The target is a methyltransferase type 11 domain-containing protein from Hyphomicrobiales.

Target sequence: MQSYSKVFYAWQRVGSHNSARRILPIVFEAVRPKSVVDVGCGVGTWLDVARSLGASTVGYEGEWTKALPPTYPGLDIRAADLEQPLRAGQTFDLAISMEVAEHLSPARADSFVADLVALAPNVLFSAAVPGQGGNNHVNEQWQSYWADRFAAHGYGPRDIVRPKLRNDRGVAYWYRQNAVLYSAGQPTARAEGYDFVHPEHTAWYRLIHRRLTSGLKPGTLFRPS

Starting minibinder sequence: MSEKLTKEEQELFANLFRDYPDYAWEVISDDYPGYNTDEQKQAAIQETIDLLESGLDLEMVLN

Predicted starting complex, target first:
Amino acid sequence: MQSYSKVFYAWQRVGSHNSARRILPIVFEAVRPKSVVDVGCGVGTWLDVARSLGASTVGYEGEWTKALPPTYPGLDIRAADLEQPLRAGQTFDLAISMEVAEHLSPARADSFVADLVALAPNVLFSAAVPGQGGNNHVNEQWQSYWADRFAAHGYGPRDIVRPKLRNDRGVAYWYRQNAVLYSAGQPTARAEGYDFVHPEHTAWYRLIHRRLTSGLKPGTLFRPS
Amino acid sequence: MSEKLTKEEQELFANLFRDYPDYAWEVISDDYPGYNTDEQKQAAIQETIDLLESGLDLEMVLN
Repeated sequence: MQSYSKVFYAWQRVGSHNSARRILPIVFEAVRPKSVVDVGCGVGTWLDVARSLGASTVGYEGEWTKALPPTYPGLDIRAADLEQPLRAGQTFDLAISMEVAEHLSPARADSFVADLVALAPNVLFSAAVPGQGGNNHVNEQWQSYWADRFAAHGYGPRDIVRPKLRNDRGVAYWYRQNAVLYSAGQPTARAEGYDFVHPEHTAWYRLIHRRLTSGLKPGTLFRPS
Repeated sequence: MSEKLTKEEQELFANLFRDYPDYAWEVISDDYPGYNTDEQKQAAIQETIDLLESGLDLEMVLN
């Protein structure tokens, strides 16, 4: 596996922008936010799309992003250690945290969700499920694990992204599997099948598992029967 | 060991390789020792896609 920074940076630049352009309009239609915060914003891909939709934006990310040239000039990205409580000093109409929580220690899970709900009455959230894989995934959990933590604050799921985009190949499969809007005052009950595995996740797991366990001489992964 | 693939699975895998080339490379790189340029990696990925879309009955090599 190449360095964490290279894989993470590529993911943030290429796959995330196409996904954000398709996901955020759905969320903006439902929430109509004037202000957006992105916690774990990376190079700011989701913020760039949010500002193109008319929202003011703030991002929080670790100091490591300061070593990179700005991908999206003019974004307000502030340094924060996401393992520690976030002290934003303001609130927003929408908070975003996309594929971040699986990188934080399990002990941080409750307080991380507490930080998100303190920031906004609407939270767009996505985190890797068990077996999804990736660099430094230390807390992969089913979607219900996070839903329970939002429910503790009276935030319920508005599952408006996953059903609409399920087969949209312009959106990375992990967002079509994991991304849920949580809103204050929504019913916290969840529909049957809330813990969801996308067929593309299963397909990648089969492909990656074969590679990790083969250890065999070089050969074609696929061959004629 | 190997697993026979349906035509639906072959199409799914071809689309995954097309949609996620970096992941595709991570999966197949052991089959292409010495490939290290972007052009070589893209050629390897495309070769795999072409096989998956060839119309042949295929199997996937498993552990």

All structures and binding effects here were computed rather than measured, and may be mistaken.

## Glu9→Ala + Leu51→Met

In the starting binder, the first parent, Glu9 on helix 1 formed a salt bridge with target Arg206, and Leu51 on helix 3 rested against target Phe222. The variant was predicted to bind much more weakly, with no reliable pose. Alanine cannot pair with arginine, which offered one explanation, but methionine's effect could not be separated from it.

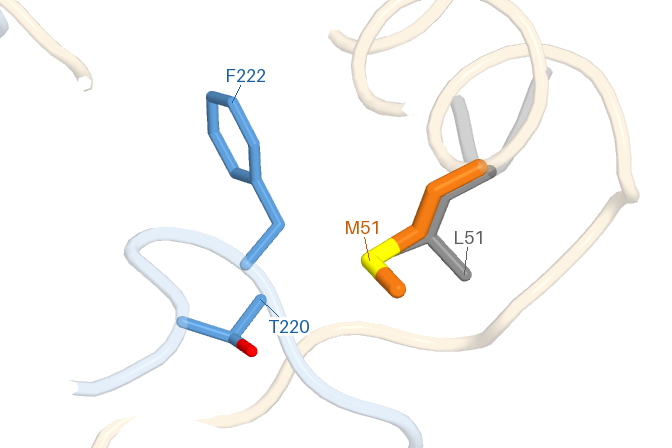
Leu51→Met overlaid on the parent's pose near target Thr220 and Phe222, with the old side chain gray, the new one orange and target residues blue. Only one of the repeated predictions is pictured each time, with dashes for its possible hydrogen bonds; the text goes by what most predictions agree on, which may be fewer bonds.

## Asn15→Met + Asp19→Glu

Both helix 1 residues engaged target Arg169, Asn15 through packing and a hydrogen bond, Asp19 through a salt bridge. Computed binding went down sharply, and the binder's placement became uncertain. Methionine lacks the polar amide and glutamate holds its charge farther out, so either could have upset the arrangement around the arginine.

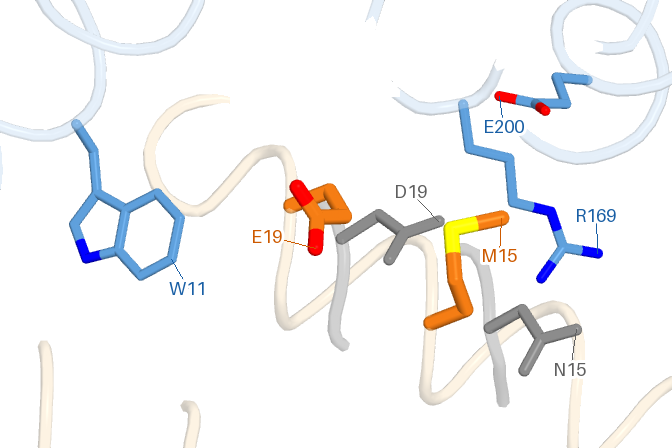
Asn15→Met + Asp19→Glu with target Trp11, Arg169 and Glu200.

## Phe13→Leu + Leu58→Phe

Binder Phe13, on helix 1, touched target Ala203, Leu207 and Phe222, while Leu58, on strand 2, lay against target Arg223 and Pro224. The modelled interface deteriorated severely, leaving no trustworthy pose. Both positions stayed hydrophobic, so shape may have mattered: leucine could underfill the first site, or phenylalanine crowd the second.

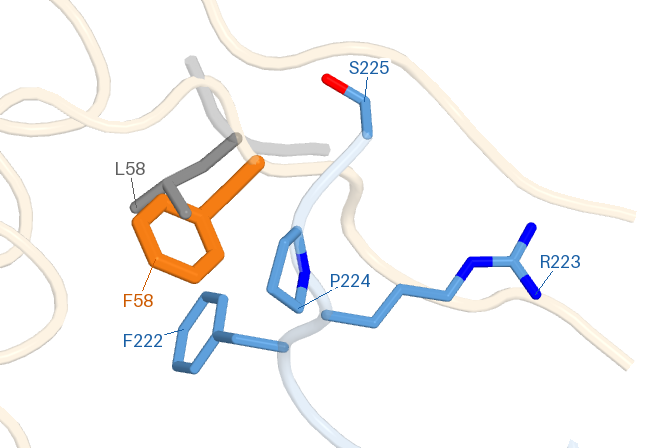
Leu58→Phe beside target residues Phe222 through Ser225.

## Phe13→Trp + Asn15→Glu

These mutations replaced the binder's ring against target Ala203, Leu207 and Phe222, and its amide bonded to target Arg169. The variant was predicted to bind far more weakly and could not be placed with confidence. Tryptophan may have been too bulky, and glutamate may have competed with binder Asp19 for the arginine. Neither idea was tested alone.

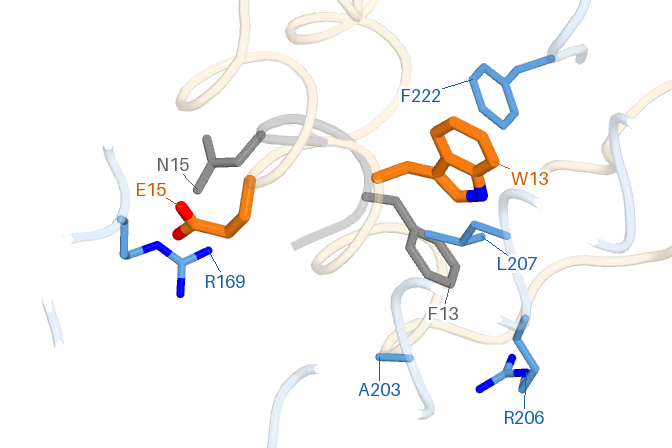
Phe13→Trp + Asn15→Glu with target Arg169, Ala203, Leu207 and Phe222.

## Ser2→Tyr + Glu59→Asp

Binder Ser2, on strand 1, only grazed target Arg223. Glu59, on strand 2, held that arginine through backbone hydrogen bonding, packing and a salt bridge. Computed binding fell steeply, and no dependable pose emerged. Aspartate is shorter and less suited to strands than glutamate, which may have weakened the pairing, although the bulky tyrosine could also have interfered.

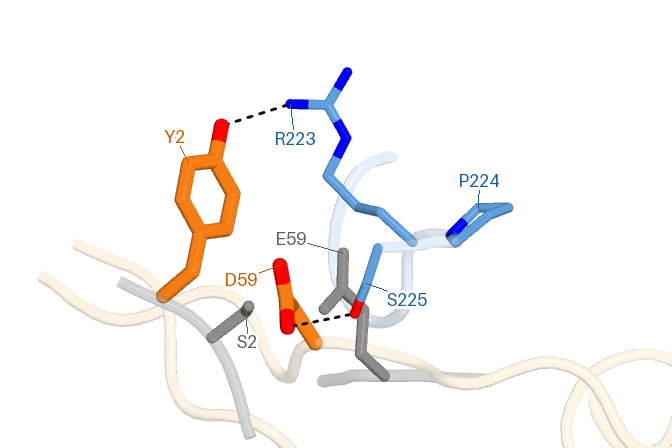
Ser2→Tyr + Glu59→Asp near target Arg223, Pro224 and Ser225.

## Asp22→Glu + Leu51→Arg

Asp22, on the binder's helix 2, made marginal contact with target Ala10, and Leu51 packed against target Phe222. The modelled interface improved, and this variant became the parent.

Glu22 reached target Trp11. Arg51 kept the Phe222 packing and added hydrogen bonds to the target backbone at Gly219 and Phe222. Elsewhere, binder Phe17 met target Leu207 and binder Val27 met target Ile208, while binder Asp31 lost target Gly219. Arginine plausibly suited the site because its stem can lie against a ring while its tip bonds to backbone carbonyls, but the gain belonged to the pair.

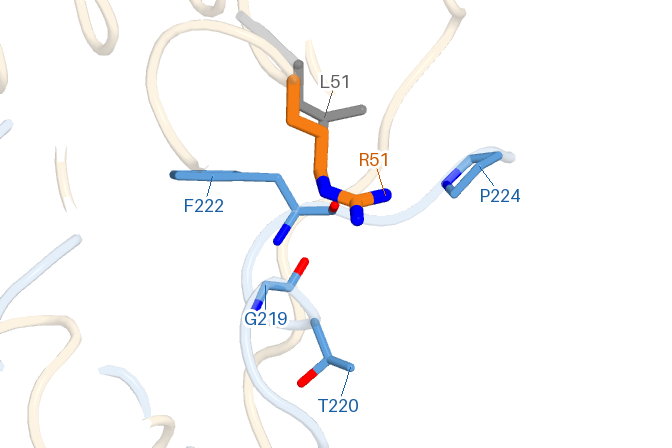
Leu51→Arg with target Gly219, Thr220, Phe222 and Pro224.

## Leu16→Val + Val61→Gln

Binder Leu16, on helix 1, lay against target Glu200, Ala203 and Trp204. Val61, on strand 2, paired with the backbone of target Leu221 and packed against it and Arg223. This variant was predicted to bind more weakly.

Gln61 preserved those contacts, but the shorter Val16 no longer reached Ala203. Binder Val27 also lost target Ile208, and binder Glu59 lost its packing and salt bridge with Arg223. The cost may therefore have been spread over both helix and strand.

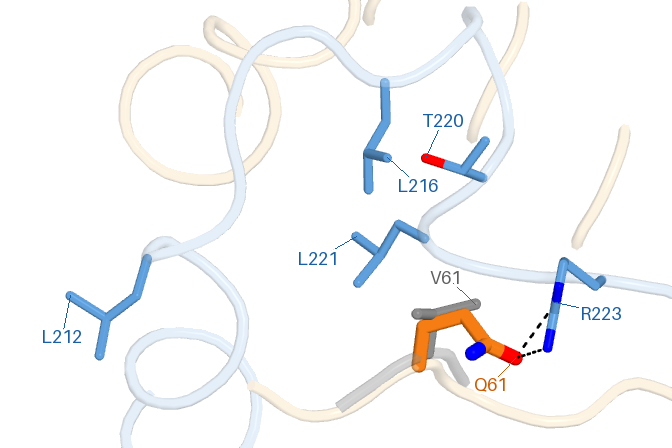
Val61→Gln among target Leu212, Leu216, Thr220, Leu221 and Arg223.

## Tyr32→Val + Asn63→His

Tyr32, in a binder loop, packed against target Pro218 and hydrogen-bonded to the backbone of target Gly219. The binder's terminal Asn63 brushed target Arg211, Leu212 and Thr213. Computed binding went down by a large margin.

His63 settled against Thr213, but Val32 scarcely reached Pro218 and lacked the hydrogen bond. Binder Val27 again lost target Ile208. Removing tyrosine's ring and hydroxyl seemed the likelier cause, though it was not isolated.

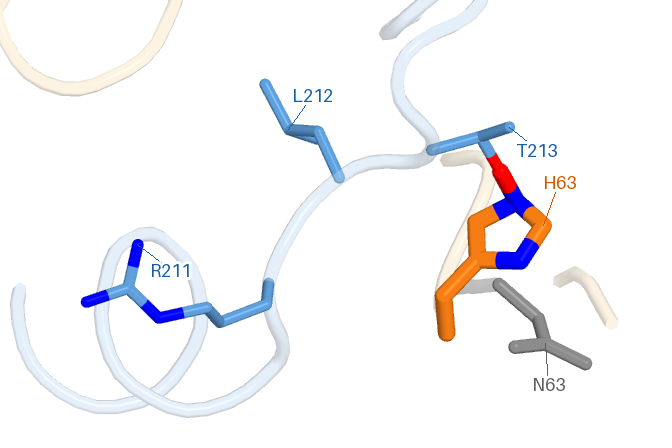
Asn63→His beside target Arg211, Leu212 and Thr213.

## Glu9→Asp + Asn63→Lys

Binder Glu9 supplied a salt bridge to target Arg206, whereas Asn63 only skimmed target Arg211 through Thr213. The modelled interface deteriorated greatly, and the pose was unreliable. Aspartate may have been too short to maintain the bridge, or lysine unwelcome beside an already basic target loop.

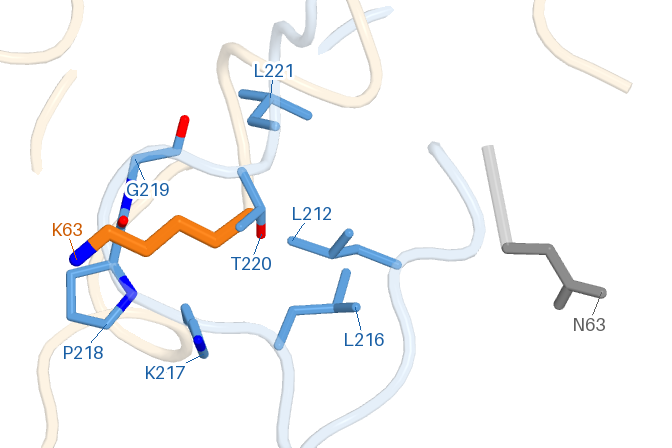
Asn63→Lys overlaid on the parent's pose, with target Leu212 and Leu216 through Leu221.

## Asn15→Thr

In this parent, binder Asn15 packed against target Arg169 without the earlier hydrogen bond. The single mutation was predicted to weaken binding drastically, leaving the binder without a credible placement. One lost contact would hardly explain so large an effect. Together with the methionine and glutamate variants, it suggested a need for asparagine's particular size and polarity, though only threonine was tested alone.

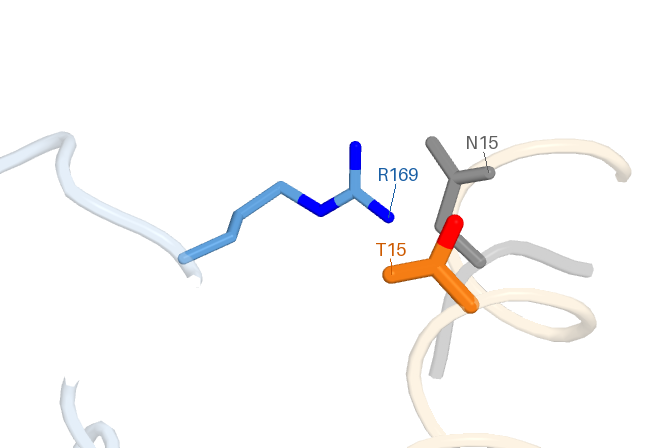
Asn15→Thr next to target Arg169.

## Val27→Lys + Leu58→Gln

Binder Val27, on helix 2, sat against target Trp204, Leu207 and Ile208, with a backbone hydrogen bond to Arg210. Binder Leu58 covered target Arg223 and Pro224. Computed binding dropped heavily, and the pose could not be trusted. Burying lysine's charge among hydrophobic residues was probably costly, and glutamine may have packed less well than leucine.

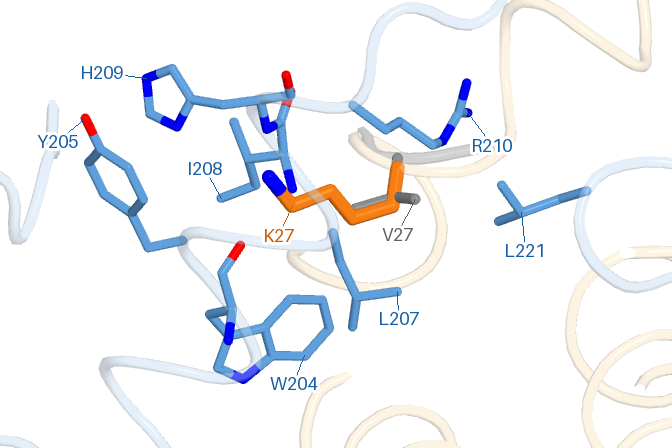
Val27→Lys overlaid on the parent's pose near target Trp204, Leu207, Ile208 and Arg210.

## Tyr23→Met + Leu62→Met

Tyr23, on the binder's helix 2, touched target Trp174 and Trp204, while Leu62, on strand 2, barely reached target Arg210. The variant was predicted to bind more tightly, and both mutations passed into the new parent.

Met23 retained only Trp204, and Met62 remained at the fringe of Arg210. The contacts did not explain the gain. Flexible methionine may have fitted more comfortably against Trp204, but neither mutation could be credited alone.

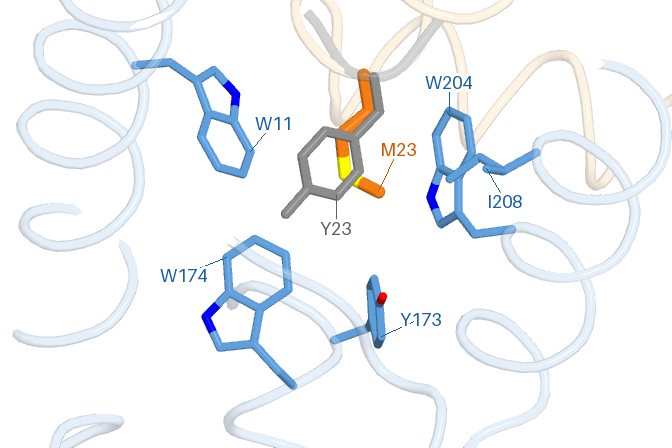
Tyr23→Met with target Trp11, Tyr173, Trp174, Trp204 and Ile208.

## Glu9→Arg + Arg51→Gln

Binder Glu9 paired with target Arg206, and Arg51 packed against target Phe222 while hydrogen-bonding to its backbone. The modelled interface deteriorated substantially.

Gln51 kept both interactions, and binder Leu58 gained a backbone hydrogen bond to target Ser225. Arg9, however, put a positive charge beside Arg206, making repulsion the likeliest cause. The alanine and aspartate variants also fitted a need for an acid with enough reach, although each carried a second mutation.

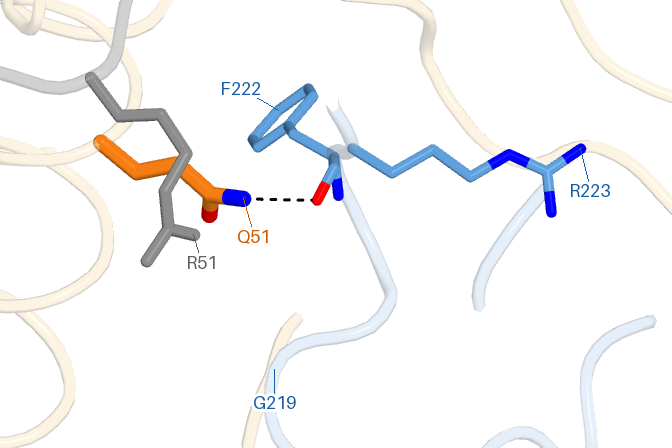
Arg51→Gln with target Gly219, Phe222 and Arg223.

## Ser2→Ile

Binder Ser2 lay at the edge of the interface, just touching target Arg223. Computed binding was essentially unchanged, and the parent was retained. Ile2 made equally slight contact, probably leaving its hydrophobic surface little to bury. A new contact between binder Gln42 and target Trp11 brought no evident benefit.

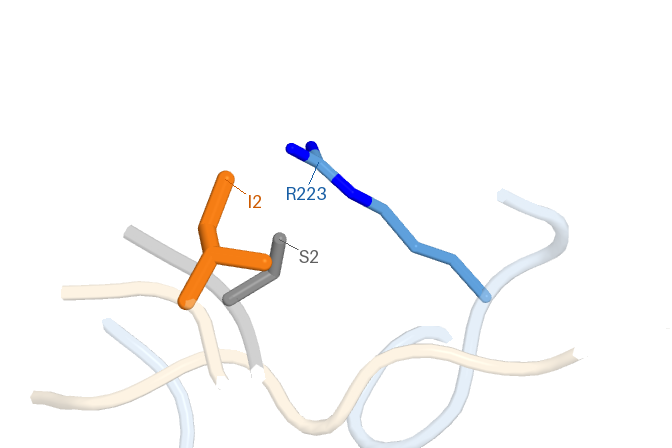
Ser2→Ile near target Arg223.

## Met62→Ile

Met62, on the binder's strand 2, had only glancing contact with target Arg210. Computed binding went up, and isoleucine was carried forward.

Ile62 packed against Arg210, as neither leucine nor methionine had done, although binder Leu58 lost target Pro224. This gain could be assigned to a single mutation. Isoleucine's β-branched side chain favors strands, and may have steadied this one while presenting a compact surface to the arginine.

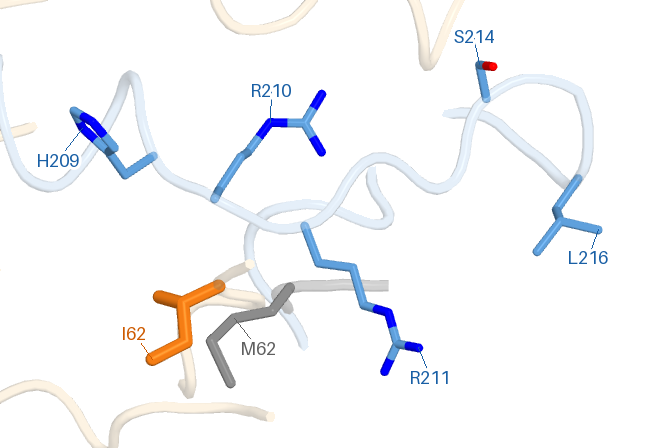
Met62→Ile with target His209, Arg210, Arg211, Ser214 and Leu216.

## Asp19→Glu + Tyr20→Arg

Binder Asp19 formed a salt bridge with target Arg169. Tyr20, in the following loop, nestled among target Ala172, Tyr173, Trp174 and Trp204, hydrogen-bonding to Arg176, Glu200 and the Tyr173 backbone. The variant was predicted to bind much more weakly, with its pose in doubt. Arginine probably could not reproduce tyrosine's fit and would bring positive charge near Arg176. Glu19 may also have contributed, having appeared in an earlier variant that fared similarly.

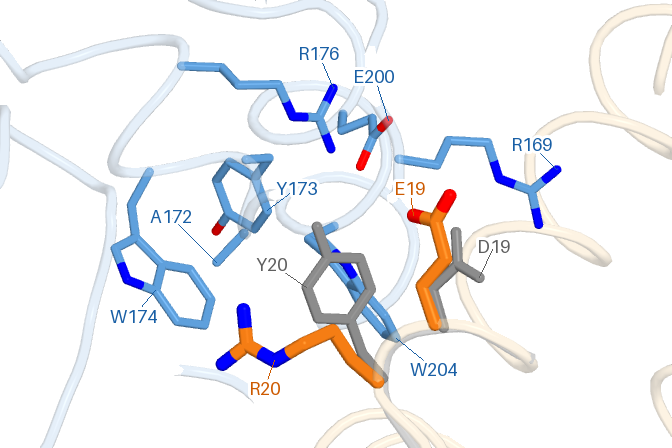
Asp19→Glu + Tyr20→Arg overlaid on the parent's pose, with target Arg169, Tyr173, Trp174, Arg176, Glu200 and Trp204.

## Arg18→Tyr + Ala24→Pro

Binder Arg18, on helix 1, sat near the like charge of target Arg169, and Ala24, on helix 2, lightly touched target Trp204. The modelled interface deteriorated sharply, and no convincing pose remained. Proline lacks a backbone NH and may have distorted helix 2, masking any benefit from removing the repulsion. Tyrosine's own effect remained unknown.

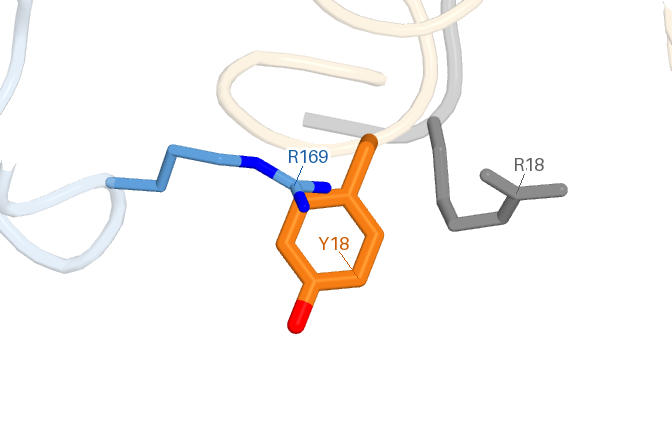
Arg18→Tyr overlaid on the parent's pose beside target Arg169.

## The resulting design and what the predictions favored

The best design carried Asp22→Glu + Tyr23→Met + Leu51→Arg + Leu62→Ile. It was predicted to bind far more tightly than the starting binder, with a confidently modelled interface.

Final sequence: MSEKLTKEEQELFANLFRDYPEMAWEVISDDYPGYNTDEQKQAAIQETIDRLESGLDLEMVIN

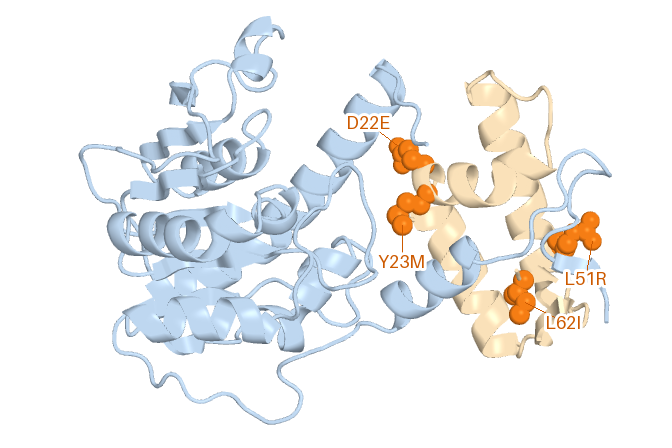
The final complex, with the target pale blue, the binder pale orange and side chains that differ from the start as orange spheres.

The predictions favored a closely fitted hydrophobic surface against target Ala203, Trp204 and Leu207, supplied by binder Leu12, Phe13, Leu16, Phe17, Met23 and Val27. Beside it, binder Tyr20 offered a ring for the target's aromatic pocket and a hydroxyl for its polar groups. Target Phe222 was enclosed by binder Leu5, Phe13, Thr48, Arg51, Leu52 and Met60, with position 51 favoring a long side chain able to hydrogen-bond to the target backbone.

The binder's strand 2 paired with the target backbone at Leu221 and Arg223, with leucine retained at 58, valine at 61 and β-branched isoleucine preferred at 62. Binder Tyr32 covered target Pro218. The target's arginines were best served by the original partners: binder Glu9 for Arg206, Asn15 and Asp19 for Arg169, and Glu59 for Arg223.

The predictions argued against replacing Asn15, changing the length of those acids, resizing Phe13, removing the rings at 20 or 32, placing positive charge at 9 or 27, and putting proline at 24. Only the Asn15 warning rested on an isolated mutation, so the others remained inferences from paired changes.